A threonine on a helix of the target, a response regulatory domain-containing protein from Sphingomonas, is where the CDR1 and CDR2 loops of a nanobody binder meet. All structures and binding outcomes here are computed, not measured.

Target: MVLIVEDQPLHAKLFRDTLNASGFRSVTSATGLEGGLMAARIRPDLILIDVILPDMDGRTLIATLSSDQGADTVPIMAISARQDREMEESCLAAGASSFTAKPVVLAALVREARRLVGVTA

Starting binder: QVQLQQSGGGLVQAGGSLRLSCAASGRTSSVLKLGWFRQAPGKEREFVGGINLILDRTTYADSVRGRFTISRDDAKATVYLQMNSLKPEDTAVYYCATPNFSGGGWTTASFSIWGQGTQVTVSS

Predicted structure:
Amino acid sequence: MVLIVEDQPLHAKLFRDTLNASGFRSVTSATGLEGGLMAARIRPDLILIDVILPDMDGRTLIATLSSDQGADTVPIMAISARQDREMEESCLAAGASSFTAKPVVLAALVREARRLVGVTA
Amino acid sequence: QVQLQQSGGGLVQAGGSLRLSCAASGRTSSVLKLGWFRQAPGKEREFVGGINLILDRTTYADSVRGRFTISRDDAKATVYLQMNSLKPEDTAVYYCATPNFSGGGWTTASFSIWGQGTQVTVSS
Repeated sequence: MVLIVEDQPLHAKLFRDTLNASGFRSVTSATGLEGGLMAARIRPDLILIDVILPDMDGRTLIATLSSDQGADTVPIMAISARQDREMEESCLAAGASSFTAKPVVLAALVREARRLVGVTA
Repeated sequence: QVQLQQSGGGLVQAGGSLRLSCAASGRTSSVLKLGWFRQAPGKEREFVGGINLILDRTTYADSVRGRFTISRDDAKATVYLQMNSLKPEDTAVYYCATPNFSGGGWTTASFSIWGQGTQVTVSS
């Protein structure tokens, strides 16, 4: 199960449809708060978080979900239209497992998702 | 654009109890974690306990574990610190805070928005 936290409906649909066509089950949330509560409820295997969300900086959500989990840490892929080194470093420091710049290369998205959930090549 | 308003505190005898409140206003949806810190005269501000409001998990400093309890009232956007079995060494100004995004720990450096502070004084 993959949770996609993305407020732009076309991007959310694109990511969901791509991952579903590649054998994942995925759901979307349009806000950081909804996404956080969904993550706690369904306990997904992977979370995709857009850094730019309508209700918060997505790095706040990354930090919250990655903290206090111990051995139960769920991998988080940060996604951002801003692709400078400072953004990538801040996402990783907040607890993201990887950083993906927009525009997203869909084949690379699938490959990274498989890597993060532990599917071997 | 989150504001934290503290209430509670005061003077209490050793062994007594107090409850502190921290009410959030503004963009409260962005308040996903809340920490309690304290600063005694001449000392650095130290972590007391915190709550992850998304994962519904609490963490406590060893010095207060078993005596202090954090609870929440989501309808009031308020987090409480119940302090029981108070000791003179618990005397401090207590602060609630929400984190910034630069780190995940329960340290003062990880927190960017702070309440105004509330004095707690425990007499022997």

Numbering runs sequentially along each chain, making that threonine Thr64. Binder residues Leu32, Lys33 and Ile54 rest against it, and Asn52 hydrogen-bonds to its backbone. Each trial makes substitutions in the template, the best binder so far.

True or false: phenylalanine in place of Ser29, glutamine in place of Arg57 and arginine in place of Thr59 would outperform the template.

Prediction: False, the variant underperforms. In CDR1, position 29 shifts from target Leu33 to Asp55. In CDR2, position 57 loses its hydrogen bond to the target's Asp68 backbone, while 59 still only grazes Asp68. The lost bond may matter, but no substitution is isolated.

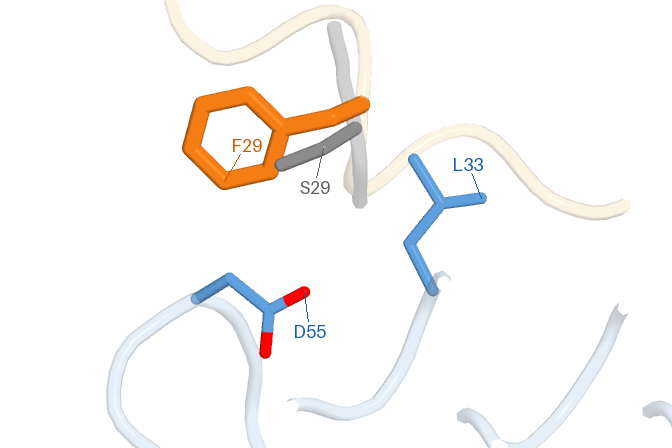
Phenylalanine in place of Ser29, with the old side chain gray, the new orange, and target Leu33 and Asp55 blue. Dashes in these pictures mark polar contacts in a single prediction; some don't hold up in repeat predictions, and the text doesn't count them.

Do arginine in place of Lys33, glycine in place of Asn100 and proline in place of Phe101 reduce the binder's hold?

Prediction: No, the hold becomes firmer, and all three enter the template. CDR1's Arg33 lies against target Thr64 and Ser67, without lysine's hydrogen bond to Ser67. In CDR3, Gly100 newly brushes target Thr60, and Pro101 keeps phenylalanine's contact with Asp57 but not Arg59. These contacts do not readily explain the gain.

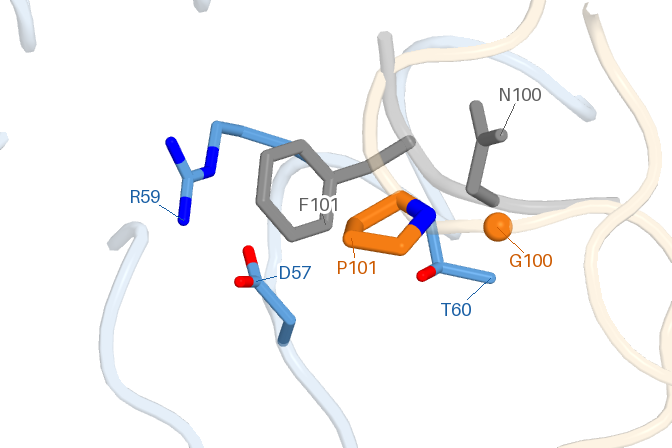
Proline in place of Phe101 and glycine in place of Asn100, with target Asp57, Arg59 and Thr60.

How does phenylalanine in place of Arg57 look for binding?

Prediction: Unremarkable, with binding about unchanged, so arginine stays. In this template it bonds to the target's Asp68 backbone and forms a salt bridge with Asp72, but sits near the like-charged Arg43. Phenylalanine instead leans on target Ser67 and Gln69, while binder Arg33 leaves Ser67. Gains and losses may cancel.

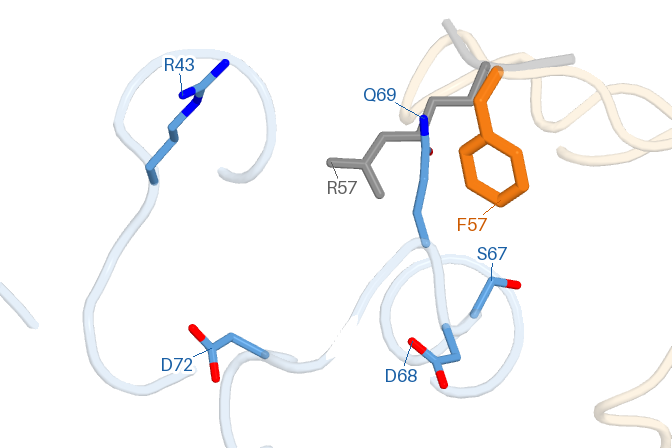
Phenylalanine in place of Arg57, with target Arg43, Ser67, Asp68, Gln69 and Asp72.

Would tyrosine in place of Gly103 be a step backward?

Prediction: Yes, binding worsens. This CDR3 glycine skims target Ala63, whereas tyrosine reaches Ala93 and Ala94. The added contact does not pay, perhaps because the loop needs glycine's backbone freedom.

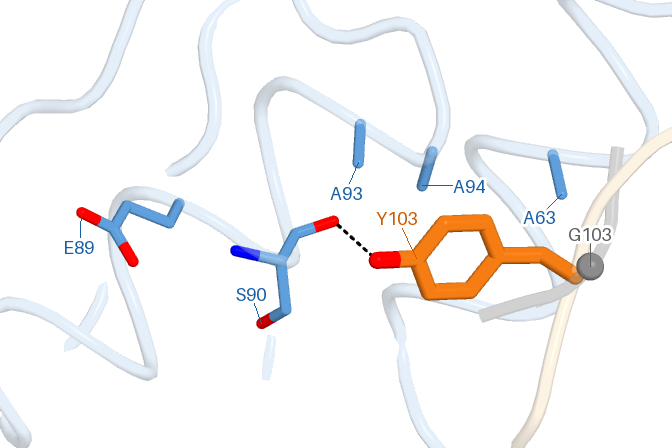
Tyrosine in place of Gly103, with target Ala63, Ala93 and Ala94.

True or false: asparagine in place of Ser29 with serine in place of Leu32 would bind better than the template.

Prediction: False, it does far worse, with no reliable bound arrangement. In the template's CDR1, Ser29 is peripheral, but Leu32 nestles among target Met56, Thr60, Leu61 and Thr64. A small polar serine probably leaves that largely hydrophobic patch unfilled, though either substitution could contribute.

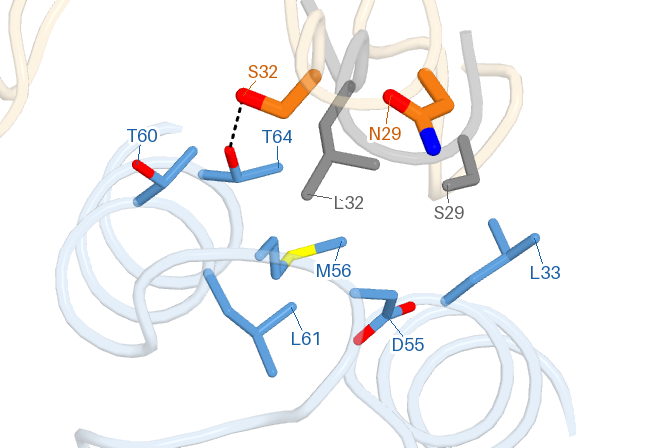
Serine in place of Leu32 and asparagine in place of Ser29, with target Leu33, Met56, Thr60, Leu61 and Thr64.

Do proline in place of Asn52 and phenylalanine in place of Ile54 loosen the hold?

Prediction: Yes, greatly, and the binder cannot be placed with confidence. In CDR2, Asn52 had bonded to target Ser67 and the Thr64 backbone, while Ile54 fitted against Gly36, Leu37 and Thr64. Proline cannot donate a hydrogen bond and phenylalanine may be too bulky, but this trial cannot separate them.

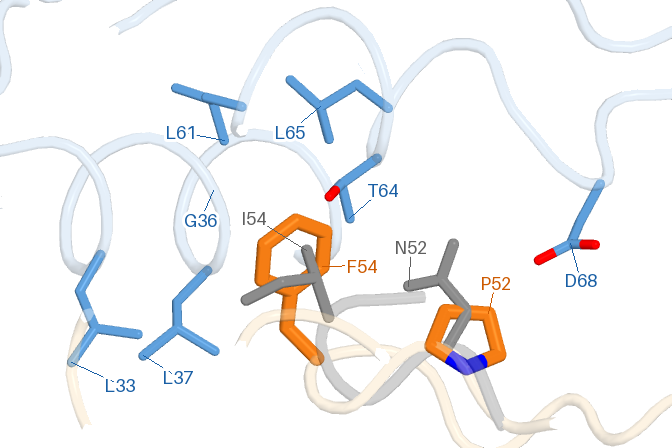
Phenylalanine in place of Ile54 and proline in place of Asn52, overlaid on the template's pose, with target Gly36, Leu37 and Thr64.

How does valine in place of Leu55 look?

Prediction: Very poor; binding deteriorates sharply. This CDR2 leucine rests on target Leu65, whereas valine meets Asp68, and binder Arg33 loses target Ser67. The shorter side chain apparently trades a hydrophobic partner for an ill-suited charged one.

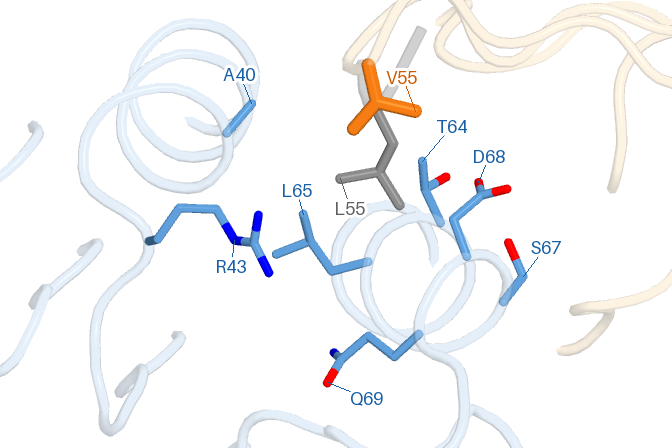
Valine in place of Leu55, with target Leu65, Asp68 and Gln69.

Would tyrosine in place of Arg33 set the binder back?

Prediction: Yes, a long way. Arginine lies along target Thr64 and Ser67, while tyrosine finds no lasting partner. A rigid ring probably cannot follow the flexible chain's path, and a new contact between binder Trp106 and target Ala63 does not compensate.

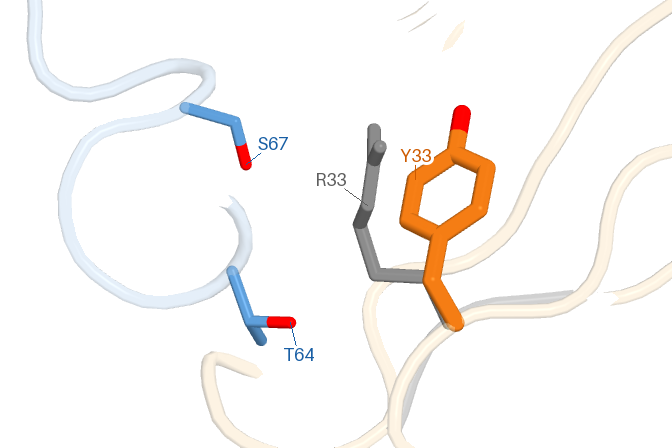
Tyrosine in place of Arg33, with target Thr64 and Ser67.

True or false: glycine in place of Ser102 would outperform the template.

Prediction: True, and it is carried forward. Serine has no stable contact, while glycine lightly touches target Arg59, Thr60, Ala63 and Ala94. Removing the side chain may let CDR3 settle closer to the helices.

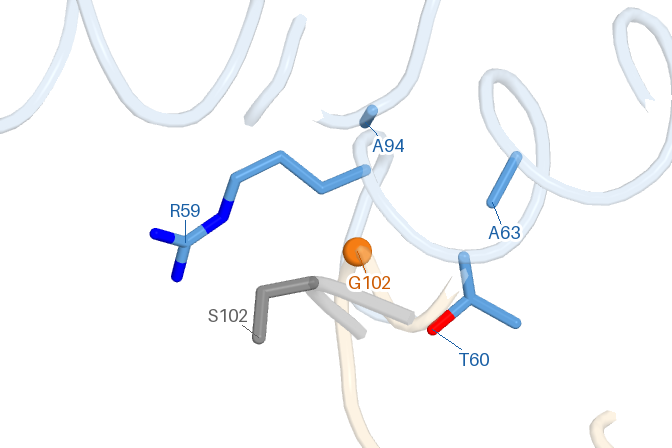
Glycine in place of Ser102, with target Arg59, Thr60, Ala63 and Ala94.

Does glutamate in place of Pro101 weaken the hold?

Prediction: Yes, the hold is reduced. Both residues contact target Asp57, but glutamate brings a like charge beside it while forming a salt bridge with target Arg59. Repulsion, or the loss of proline's rigidity, may outweigh that bridge.

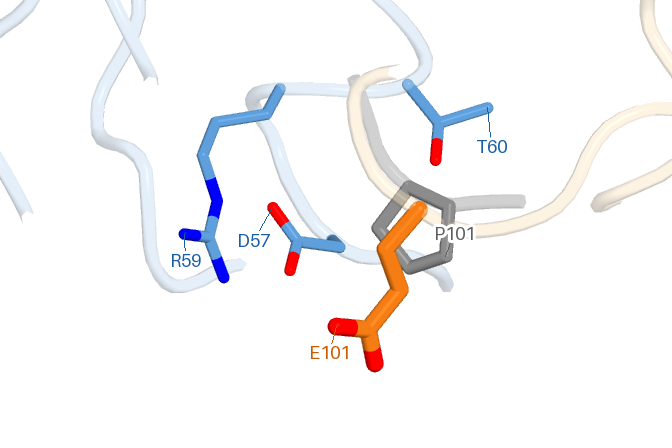
Glutamate in place of Pro101, with target Asp57, Arg59 and Thr60.

How do phenylalanine in place of Leu32 and aspartate in place of Gly102 look for binding?

Prediction: Far worse, with no dependable complex. The ring may overfill leucine's space among target Met56, Thr60, Leu61 and Thr64, and aspartate may crowd the surface that glycine skims. Either could be responsible.

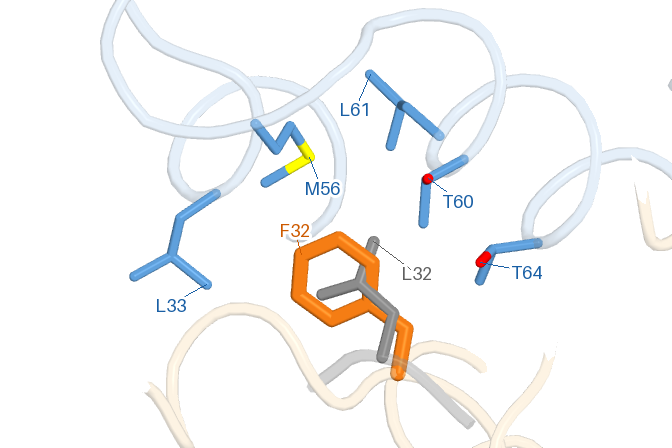
Phenylalanine in place of Leu32, with target Met56, Thr60, Leu61 and Thr64.

Would alanine in place of Ser29 be a step backward?

Prediction: No, more like standing still, and serine stays. Both small side chains sit against target Leu33, suggesting that the hydroxyl adds little.

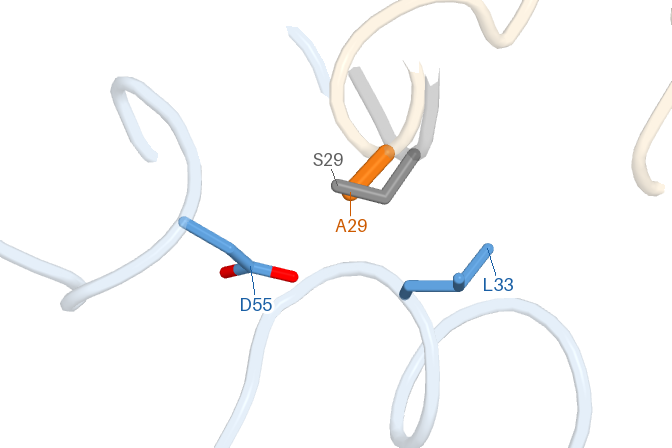
Alanine in place of Ser29, with target Leu33 and Asp55.

True or false: phenylalanine in place of Ile54, on its own, would beat the template.

Prediction: False, it falls far short, with no trustworthy binding position. This substitution is therefore damaging even without proline at 52. The surface at target Gly36, Leu37 and Thr64 seems to accommodate branched isoleucine but not a broad ring.

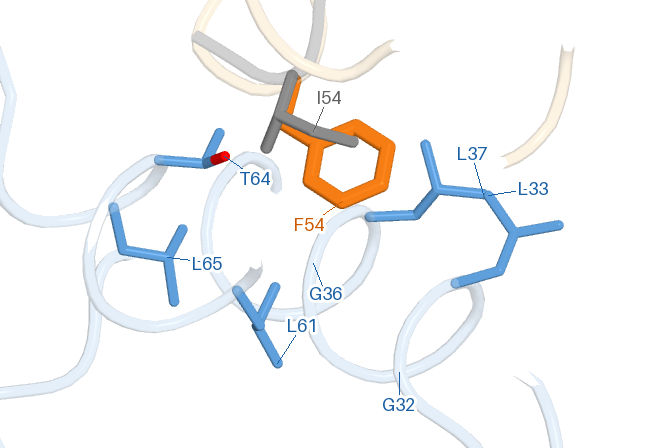
Phenylalanine in place of Ile54, with target Gly36, Leu37 and Thr64.

Do proline in place of Ser29, aspartate in place of Pro101 and alanine in place of Gly102 reduce the hold?

Prediction: Yes, severely. Position 29 loosens against target Leu33, and 101 leaves target Asp57, merely brushing Thr60. Ala102 presses on target Arg59, which glycine only grazed. An acid at 101 again accompanies a loss, though its share is uncertain.

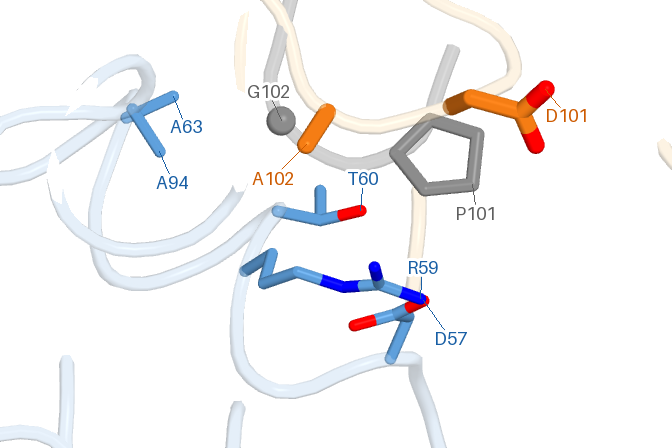
Alanine in place of Gly102 and aspartate in place of Pro101, with target Asp57, Arg59 and Thr60.

How do proline in place of Gly104 and serine in place of Ala109 look?

Prediction: Promising; binding improves, and both CDR3 substitutions join the template. Where glycine skimmed target Ala63, proline fits against Ala63, Ser66, Ser67 and Ala94, its backbone hydrogen-bonding to Ser67. Binder Arg33 gains a bond to Ser67 as Asn52 loses one, and Pro101 reaches target Arg59. Position 109 has no stable contact either way, making proline the likelier, though unproven, cause.

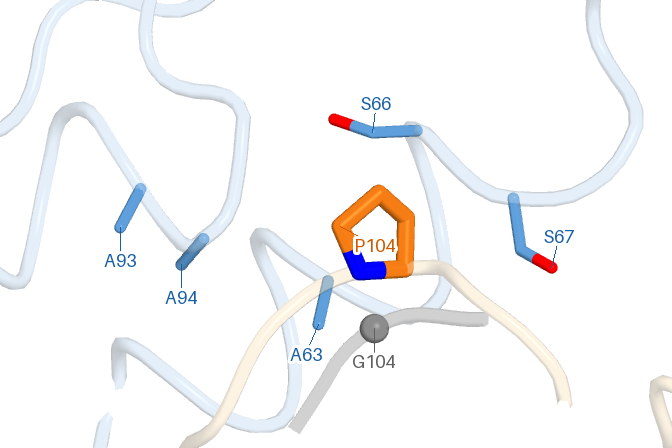
Proline in place of Gly104, with target Ala63, Ser66, Ser67 and Ala94.

Would valine in place of Leu34 and alanine in place of Ser112 lose ground?

Prediction: No, binding stays about level, and the template is unchanged. Neither position, in CDR1 and CDR3 respectively, engages the target steadily before or after.

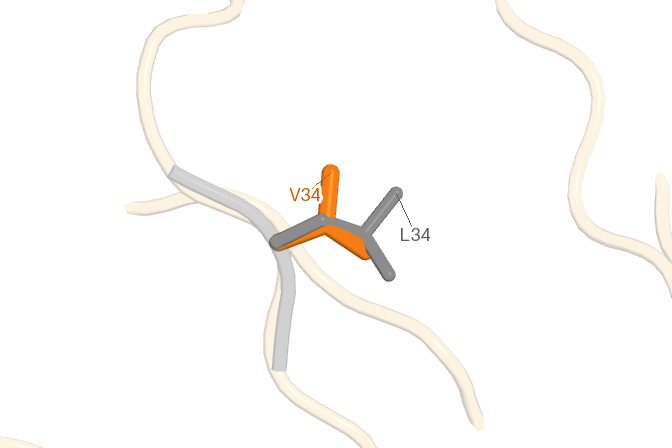
Valine in place of Leu34, with no target residue near enough to show.

True or false: phenylalanine in place of Leu53, asparagine in place of Gly100 and glycine in place of Pro104 would outperform the template.

Prediction: False, the variant underperforms. CDR2's position 53 remains uninvolved, 100 loses its light touch on target Thr60, and 104 gives up its packing and hydrogen bond, only grazing target Ala63. Binder Arg33, Leu55 and Thr59 also lose interactions, although Ser30 gains target Met56. This fits a role for Pro104 without isolating it.

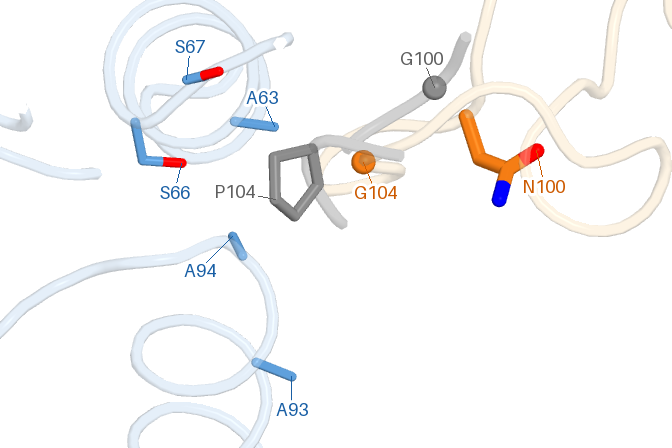
Glycine in place of Pro104 and asparagine in place of Gly100, with target Ala63, Ser66, Ser67 and Ala94.

Which design comes out best?

It carries Arg33, Gly100, Pro101, Gly102, Pro104 and Ser109, and is predicted to bind far better than the start, with a confidently modelled interface.

Final binder: QVQLQQSGGGLVQAGGSLRLSCAASGRTSSVLRLGWFRQAPGKEREFVGGINLILDRTTYADSVRGRFTISRDDAKATVYLQMNSLKPEDTAVYYCATPGPGGPGWTTSSFSIWGQGTQVTVSS

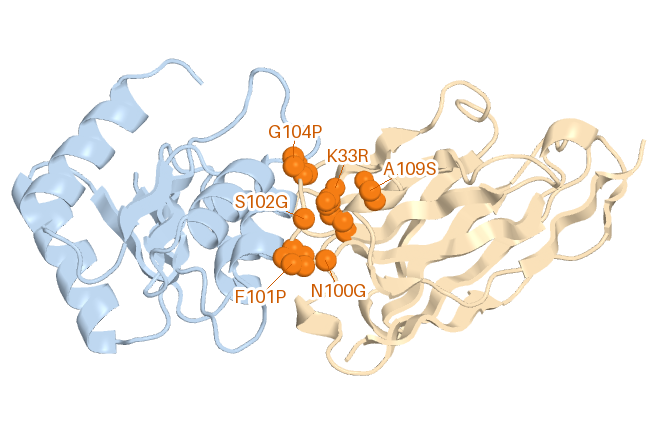
The final complex, with the target pale blue, the binder pale orange, and side chains that differ from the start as orange spheres.

What does this target want from a binder?

The predictions favor closely fitting aliphatic side chains around the target's Thr64 helix: binder Leu32 against Met56 and Leu61, Ile54 against Gly36 and Leu37, and Leu55 reaching Leu65. Hydrogen bonds border them, from binder Arg33 to target Ser67, from Asn52 to the Thr64 backbone, and from the binder's Arg57, Thr59 and Trp106 to Asp68. In CDR3 they favor proline at 101 and 104 with glycines between, a compact stretch lying close to the target.

Binder position 29 tolerates alanine, and 57 tolerates phenylalanine. The predictions argue against aromatic rings at 33, 54 and 103, a shorter side chain at 55, and an acid at 101 beside target Asp57. Replacing Leu32 also looks risky, though that evidence comes only from combined substitutions.